Scientist: An isoleucine sits among acidic side chains on the helical face of our target, UPF0122 protein SAMN03080599_00466 from Acidaminobacter. The target sequence is: MFDKKIKLGTMFEFYGQLLTEKQQEILEDYCILDLSFGEISEELGISRQAVYDTIKRAEKQLDQYEDKLGMAARFEQREKAIRHLVDGMREIDVKISEEAEASELHERISELIREASDILE

The starting antibody Fv is: VH: EVKLLESGPGLVQPSQTLSLTCTVSGFSLRFQYISWVRQPPGKGLEWIAAIRFEFDTEYNSALKSRLSINRDTSKSQVFLKMNSLQTEDTAIYFCTRGWNRRYLAYWGPGTMVTVSS VL: DIQMTQSPPSLSASLGDKVTITCQASQDVTNNLAWYQQKPGKAPRQLIRYASRLRLGTPSRFSGSGSGRDFSFSISNVASEDIASYYCLQANSGNTFGAGTKLEIK

Co-folded model of the target and the binder:
């Protein structure tokens, strides 16, 4: 349940603009503003069941978009890979900085860290 | 619950670089849209920049050449830098949270920045 | 860039009045428009989003309408706690605030 809402919020951030305006408004309330079904029901003047049904339909549509497009999975894989490289280069740079005779390697590693970090930005 | 808090230098001199920090709590920064908005004393609101991911940034076109926005999700912080400060950059600077660069639903209390000799 | 023309720049009203503030966008922004209230010394508070949808906790005497390029914001039965500055924000392409409207009570 908690994990399901976090997953929904993640998919909404990637694909929410492909949903109807009504779905976007309800998912913004639910995932971003953290309103309860009852609070959303009161705000929109619709039943709690209608709120639930809208969220369930949107969740299914978002899952279908990710199944076909894989944008969230690819983004996560790229971010993870680049962070792994940056972390590895920083670990090496710390060890190089501890060596009295390694200033050239330190400069080279620092440059690679900067280049990789710029890609993440 | 959801909380944003700005911090900055208070007083800076013209031509220097402004550095501001927004610290967020009550939500994960990783996928969240964070904006900066400023307000000169006695004047209106001006949106300046936004960030969602490390490379998903947007800037007010009139200020873009002087601005840089970055974040550190491990510290739950968003950073704004503004180069070549002038006295007209004197303002209260707010950070805000919204979805998809829109609607700016949660606001910090703001931090005053005075640019003066 | 989308420009927002907000009017009037200031208003003076009696308690119980109805007041109306307008915003005009330089381009079609569909319903991607919000309204904010800012009391002196405070951060802005969002009252309305999607042009007409009241945020939870916004009194029902506040309303918004419009789409495309022309938008209105109204306060019916103005109360003393409504003394504030009001801003529209378009969020269709980037973010652009109107210049603001200062509401005072006579």
């Amino acid at each position: 349940m908690f994990d399901k809402k976090i997953k929904l919020g993640t998919m909404f951030e990637f694909y929410g603009q492909l949903l109807t305006e009504k779905q976007q408004e309800i998912l913004e309330d639910y995932c971003i503003l953290d309103l309860s079904f009852g609070e959303i029901s009161e705000e929109l003047g619709i039943s709690r069941q209608a709120v639930y049904d809208t969220i369930k339909r949107a969740e299914k549509q978002l899952d279908q978009y990710e199944d076909k497009l894989g944008m969230a999975a690819r983004f996560e894989q790229r971010e993870k890979a680049i962070r792994h490289l940056v972390d590895g280069m920083r670990e090496i740079d710390v060890k190089i900085s501890e060596e009295a005779e390694a200033s050239e390697l330190h400069e080279r590693i620092s440059e690679l860290i900067r280049e990789a970090s710029d890609i993440l930005e | 619950e959801v909380k944003l808090l700005e911090s900055g230098p208070g007083l800076v001199q013209p031509s220097q670089t402004l550095s501001l920090t927004c610290t967020v709590s009550g939500f994960s920064l990783r996928f969240q849209y964070i904006s900066w908005v400023r307000q000169p004393p006695g004047k209106g609101l001006e949106w300046i920049a936004a960030i969602r991911f490390e490379f998903d940034t947007e800037y007010n076109s009139a200020l873009k050449s002087r601005l840089s926005i970055n974040r550190d999700t491990s510290k739950s912080q968003v950073f704004l830098k503004m180069n070549s400060l002038q006295t007209e950059d004197t303002a209260i600077y707010f950070c805000t949270r919204g979805w998809n660069r829109r609607y700016l639903a949660y606001w910090g209390p703001g931090t005053m920045v005075t640019v003066s000799s | 860039d989308i420009q927002m023309t907000q009017s009037p720049p200031s208003l003076s009203a009696s308690l119980g009045d109805k007041v109306t503030i307008t915003c005009q966008a330089s381009q079609d922004v569909t319903n991607n428009l919000a309204w904010y209230q800012q009391k002196p010394g405070k951060a802005p508070r969002q009252l309305i989003r999607y042009a007409s949808r009241l945020r939870l906790g916004t009194p029902s005497r506040f309303s918004g309408s419009g789409s495309g390029r022309d938008f209105s914001f109204s306060i019916s039965n103005v109360a003393s706690e409504d003394i504030a500055s009001y801003y529209c924000l378009q969020a269709n392409s980037g973010n652009t605030f109107g210049a603001g409207t200062k509401l005072e009570i006579k």

Colleague: That is I32. Target residues go unprefixed, H: and L: mark the antibody's heavy and light chains, and numbering is sequential along each. Every structure and effect here comes from comparing computed models, with nothing measured.

Scientist: Take R to T at position H:30 in CDR-H1, with F to G at H:55 in CDR-H2. Do they favour binding or disfavour it?

Colleague: Disfavour it, by prediction, so the start remains our reference. There, H:R30 forms a salt bridge with E76, while H:F55 rests on L120 and makes a backbone hydrogen bond with E121. The variant has no reliable pose, so the cause is unclear.

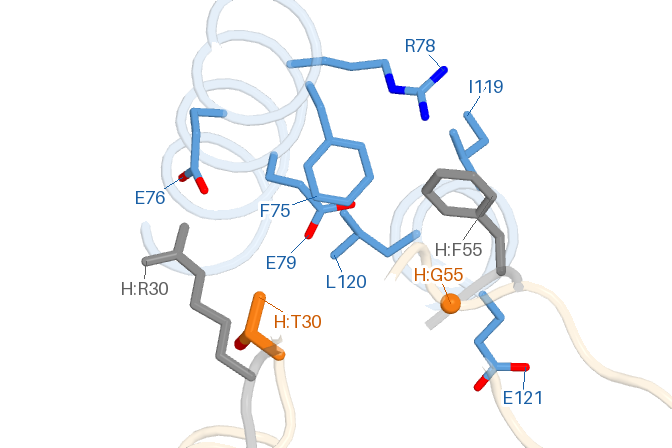
R to T at H:30 and F to G at H:55, overlaid on the earlier pose near E76, L120 and E121, with old side chains gray, new ones orange and target residues blue. Here and below, any dashes link polar atoms that lie close in one sampled model; the text goes by what most predictions agree on, which may be fewer bonds.

Scientist: Does R to S at H:30, with E to N at H:54 and D to S at H:56 in CDR-H2, cost us any binding?

Colleague: No cost; predicted binding holds, and the reference stays. The bridges to E76 and R83 go, but H:54 no longer puts a negative charge beside E79. The pose shifts, H:N54 settles on F75, and H:F53 moves from F75 to F14, which may compensate. H:56 only grazes E121 either way.

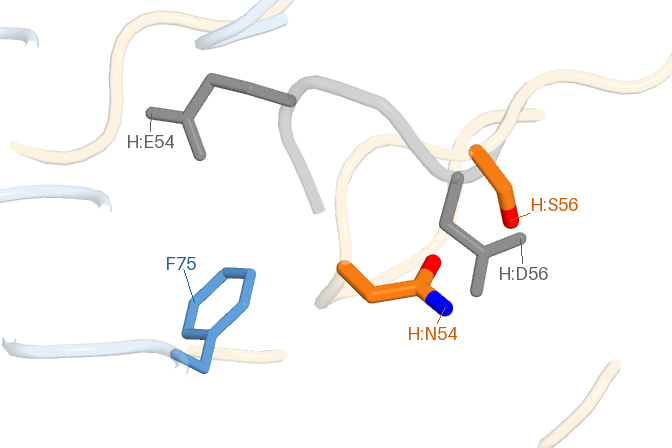
E to N at H:54 and D to S at H:56, with the old binder overlaid on the new pose near F75.

Scientist: Would Q to G at H:32 in CDR-H1, with N to Q at H:100 in CDR-H3, raise or lower binding?

Colleague: Raise it, the models suggest, and this becomes the reference. H:N100 hardly reaches Q17, whereas the longer glutamine lies against it and hydrogen-bonds to both Q17 and the E13 backbone. H:32 gives up only a faint touch on I32. The added reach is a plausible cause, though the swaps come together.

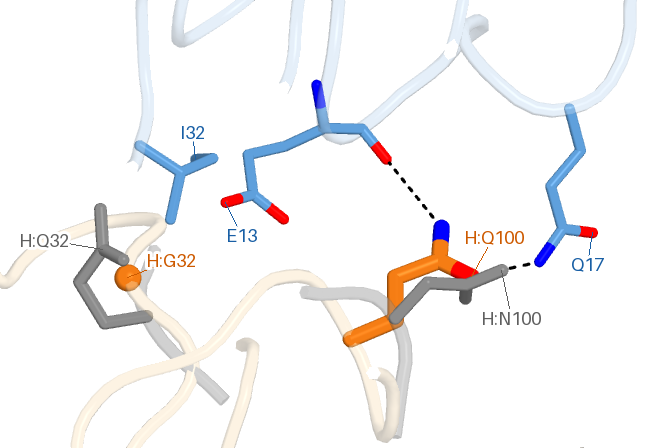
N to Q at H:100 and Q to G at H:32, near E13, Q17 and I32.

Scientist: Does E to L at H:54, with F to G at H:55, favour binding or disfavour it?

Colleague: Neither, the prediction says, so we keep the reference. Leucine trades the R83 bridge for nonpolar contact with F14 and F75, while H:F53 leaves F75. Glycine gives up I82, L120 and the backbone bond to E121, but framework H:R71 now pairs with E121. Gains and losses seem to cancel.

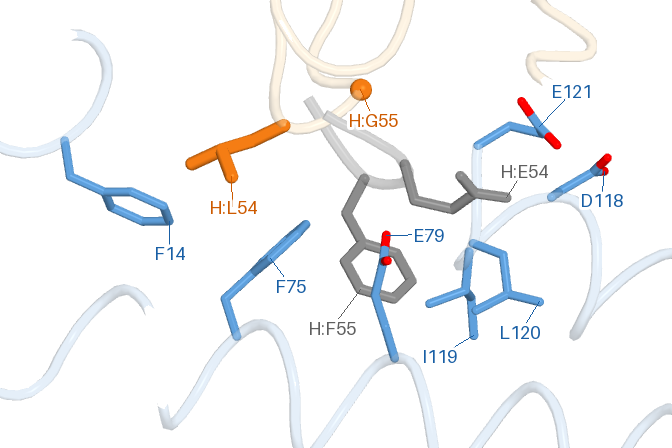
E to L at H:54 and F to G at H:55, near F14, F75, L120 and E121.

Scientist: Is there a cost to F to Y at H:31 in CDR-H1, D to F at H:56, and R to L at L:55 in CDR-L2?

Colleague: Yes, predicted binding is lost, and we drop them. H:Y31 actually touches more, adding E13, F14, F75 and a hydrogen bond to E76 to the T10 contact. H:56 stays out of contact. L:55 loses its hold on L33, and shedding a positive charge near E43 may hurt too.

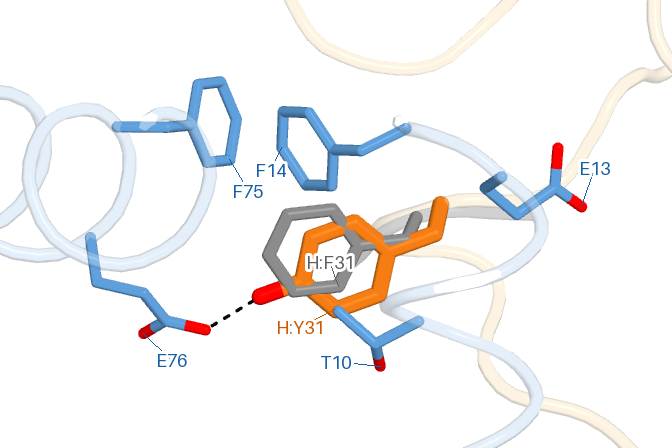
F to Y at H:31, near T10, E13, F14, F75 and E76.

Scientist: Would R to L at H:30, with F to M at H:55, raise or lower binding?

Colleague: Lower it, by prediction, so the reference stands. Leucine cannot replace the arginine's bridges to E76 and E79, and methionine keeps none of the contacts with I82, L120 or E121. H:E54 also loses R83. These losses appear to go uncompensated.

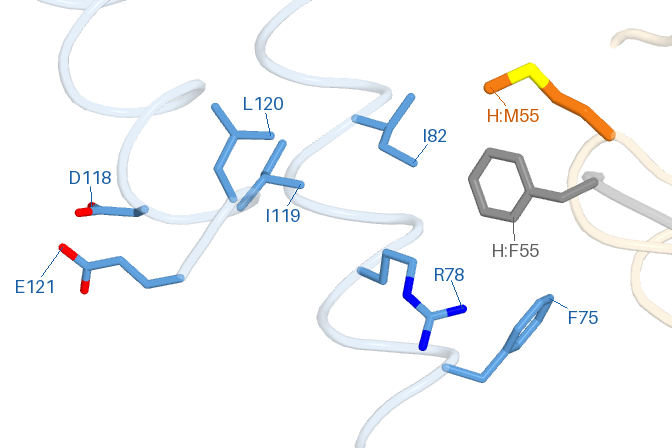
F to M at H:55, near I82, L120 and E121.

Scientist: Does R to E at H:97 in CDR-H3, with Y to F at L:50 in CDR-L2, favour binding or disfavour it?

Colleague: It strongly disfavours predicted binding, and neither swap is kept. In the reference, H:R97 lies against I32, and L:Y50 rests on E25 and hydrogen-bonds to E28. The variant has no dependable pose. Adding negative charge against an acidic face and removing a hydroxyl are both plausible causes.

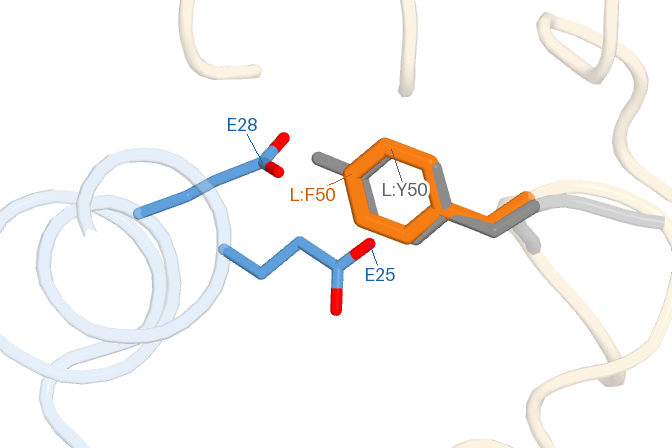
Y to F at L:50, overlaid on the earlier pose near E25 and E28.

Scientist: Do we pay anything for F to I at H:31, E to N at H:54, and N to R at L:32 in CDR-L1?

Colleague: No, predicted binding gains, giving a new reference. H:I31 moves from T10 to I6 and G9, where a compact branched side chain may fit better. H:N54 exchanges R83 for F75, and L:R32 reaches E21 with a salt bridge the asparagine could not make. The H:G32 backbone also bonds to E13, and L:R55 pairs with E43. No swap can claim sole credit.

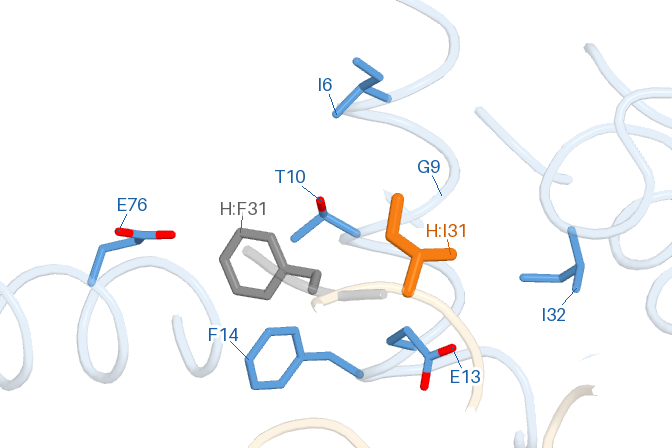
F to I at H:31, near I6, G9 and T10.

Scientist: Would F to M at H:53 in CDR-H2, W to Y at H:99 in CDR-H3, and Y to N at L:50 raise or lower binding?

Colleague: Neither; expected binding is about unchanged, as is the reference. H:M53 leaves E13 and F14. H:Y99 keeps F12, E28 and I32 but loses E13, G16 and Q24. L:N50 hydrogen-bonds to E25 instead of E28. The interface thins overall, so the contacts don't explain the tolerance, though a ring still covers I32.

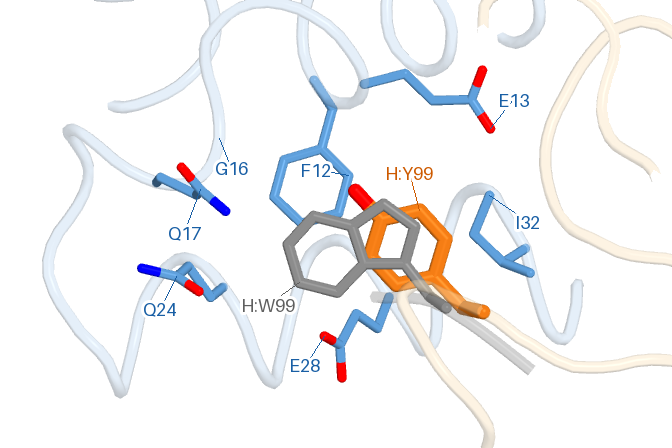
W to Y at H:99, near F12, G16, Q24, E28 and I32.

Scientist: Does F to G at H:55, with R to T at L:53 in CDR-L2, favour binding or disfavour it?

Colleague: Favours it in the models, and both carry forward. Glycine gives up packing on I119, L120 and E121. Threonine replaces bridges to E25, D29 and E43, and contact with L44, with a hydrogen bond to E25, while L:N31 gains one to E21. So much lost contact hardly explains a gain. Perhaps L:R49, which reaches the same acidic patch, makes a neighbouring arginine dispensable.

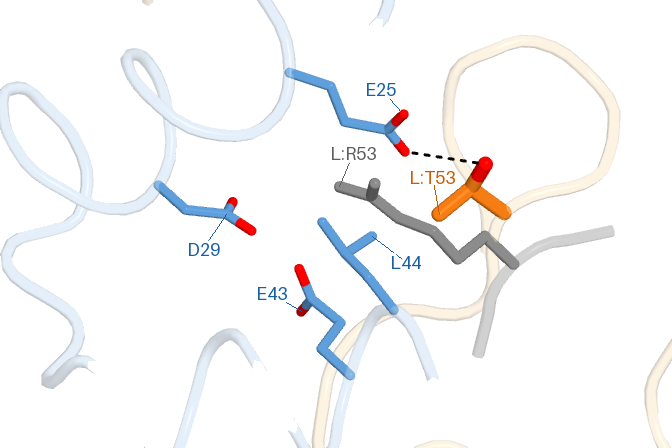
R to T at L:53, near E25, D29, E43 and L44.

Scientist: Does G to L at H:55, with R to M at framework position L:49, cost us anything?

Colleague: Yes, a great deal of predicted binding, so both are dropped. L:R49 bridges E28, D29 and E43, which uncharged methionine cannot do, and H:G55 only brushes E121. I suspect the lost charge, but without a trustworthy pose I cannot clear the leucine.

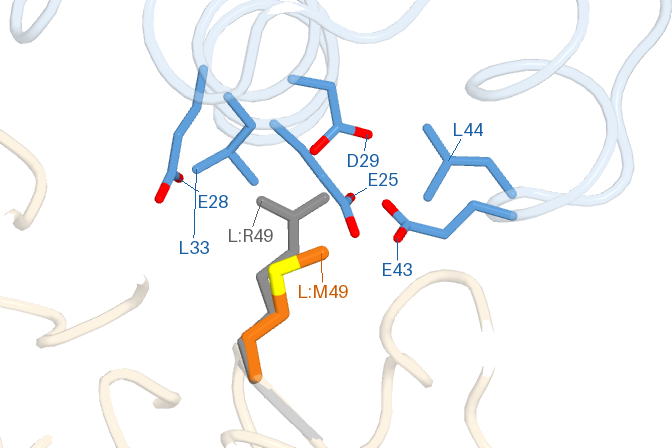
R to M at L:49, overlaid on the earlier pose near E28, D29 and E43.

Scientist: Would Y to R at H:33 in CDR-H1, with R to K at H:101 in CDR-H3, raise or lower binding?

Colleague: Raise it, by prediction, and the reference takes both. Neither position holds a steady contact before or after. H:Q100 gains a hydrogen bond to E13 but loses its packing on Q17, and the L:N31 and L:T53 hydrogen bonds go. Extra positive charge may suit this acidic target, but the contacts leave the gain unexplained.

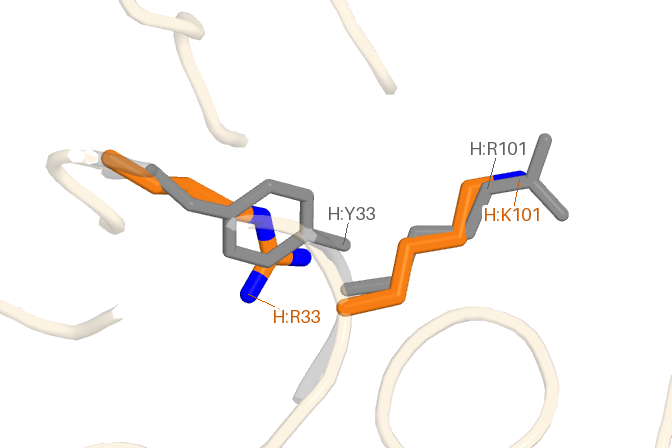
Y to R at H:33 and R to K at H:101, with no target residue close enough to draw.

Scientist: Does R to T at L:49, with T to Q at L:53, favour binding or disfavour it?

Colleague: Disfavours it, the models say, so the reference holds. L:T49 loses the bridges to D29 and E43. L:Q53 turns a faint contact into a hydrogen bond with E25, apparently too little in return, and heavy-chain contacts reshuffle. Both variants lacking L:R49 fall back, which suggests its charge matters.

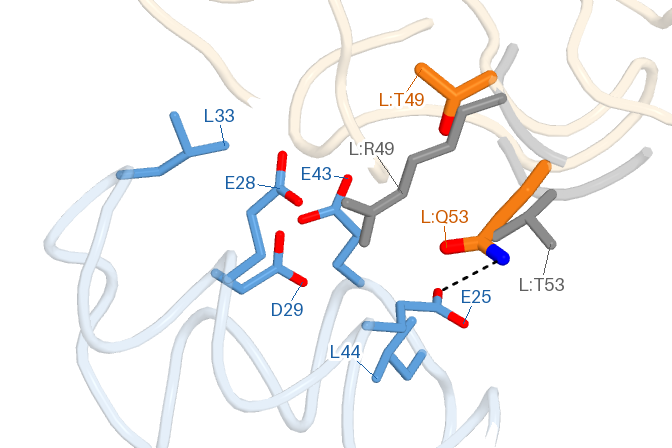
R to T at L:49 and T to Q at L:53, near E25, D29 and E43.

Scientist: Is any binding lost with G to S at H:98 and Y to P at H:103, both in CDR-H3?

Colleague: No, it gains in the prediction, and this becomes the reference. H:98 skims I32 either way, and H:103 loses a slight touch on E28. The contacts offer no reason. Removing glycine and adding proline both restrict a backbone, so the loop may hold its shape better.

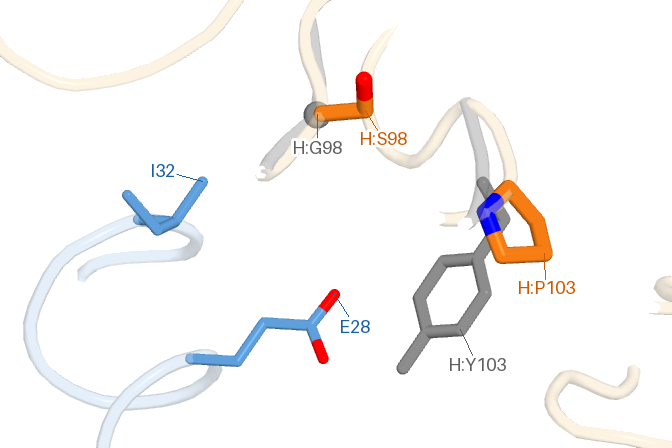
G to S at H:98 and Y to P at H:103, near E28 and I32.

Scientist: Would G to S at H:32, with L to I at L:56 in CDR-L2, raise or lower binding?

Colleague: Lower it sharply, by prediction, and both are dropped. H:S32 loses glycine's backbone hydrogen bond to E13. L:I56 keeps E39, E42 and the backbone bond to E43, but no longer packs against E43. H:I31 slides from I6 to T10 and E13, and H:W99 leaves E28. Even a small side chain at H:32 may displace the loop, though either swap could be responsible.

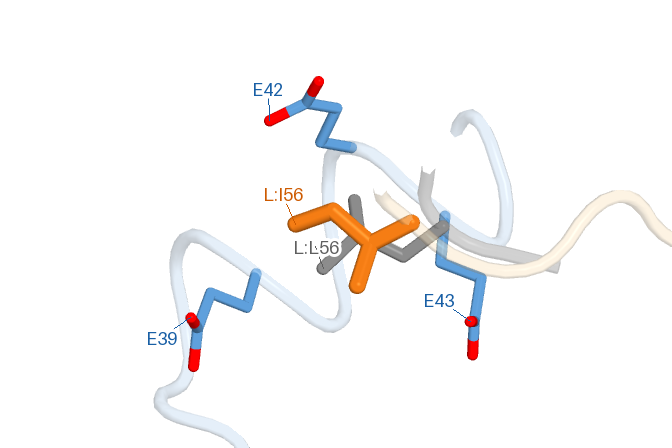
L to I at L:56, near E39, E42 and E43.

Scientist: Which design comes out best overall?

Colleague: The reference that includes H:S98 and H:P103. It has a confidently modelled interface and far better predicted binding than the start. Its sequence is: VH: EVKLLESGPGLVQPSQTLSLTCTVSGFSLRIGRISWVRQPPGKGLEWIAAIRFNGDTEYNSALKSRLSINRDTSKSQVFLKMNSLQTEDTAIYFCTRSWQKRPLAYWGPGTMVTVSS VL: DIQMTQSPPSLSASLGDKVTITCQASQDVTNRLAWYQQKPGKAPRQLIRYASTLRLGTPSRFSGSGSGRDFSFSISNVASEDIASYYCLQANSGNTFGAGTKLEIK

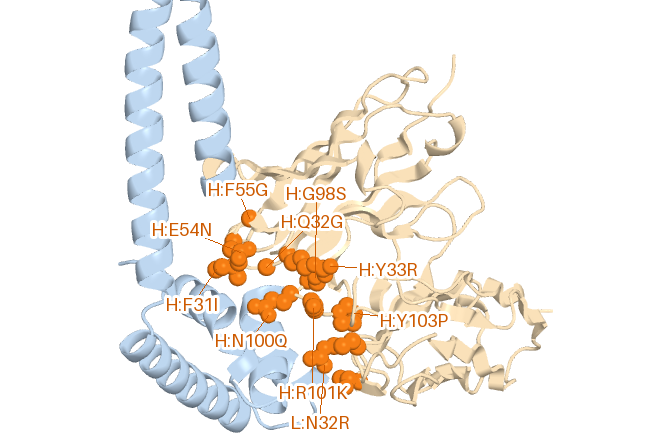
The final complex, with the target pale blue, the binder pale orange and side chains changed from the start as orange spheres.

Scientist: So what does this target want from a binder?

Colleague: The predictions favour an aromatic ring at H:99 over F12 and I32, flanked by H:R97 on I32 and H:Y106 on L33. They favour arginine at L:49 among E25, E28, D29 and E43, supported by L:R55, a hydrogen-bonding side chain at L:50, and leucine at L:56. Around E13 and Q17 they favour glutamine at H:100 and glycine at H:32, with a compact hydrophobe at H:31 against I6 and G9. H:54 can be neutral against F75, and H:55 needs no side chain.

They argue against removing the charge at L:49, putting an acid at H:97, or filling the space at H:32, although each inference rests on combined swaps. Adding contacts does not by itself improve predicted binding.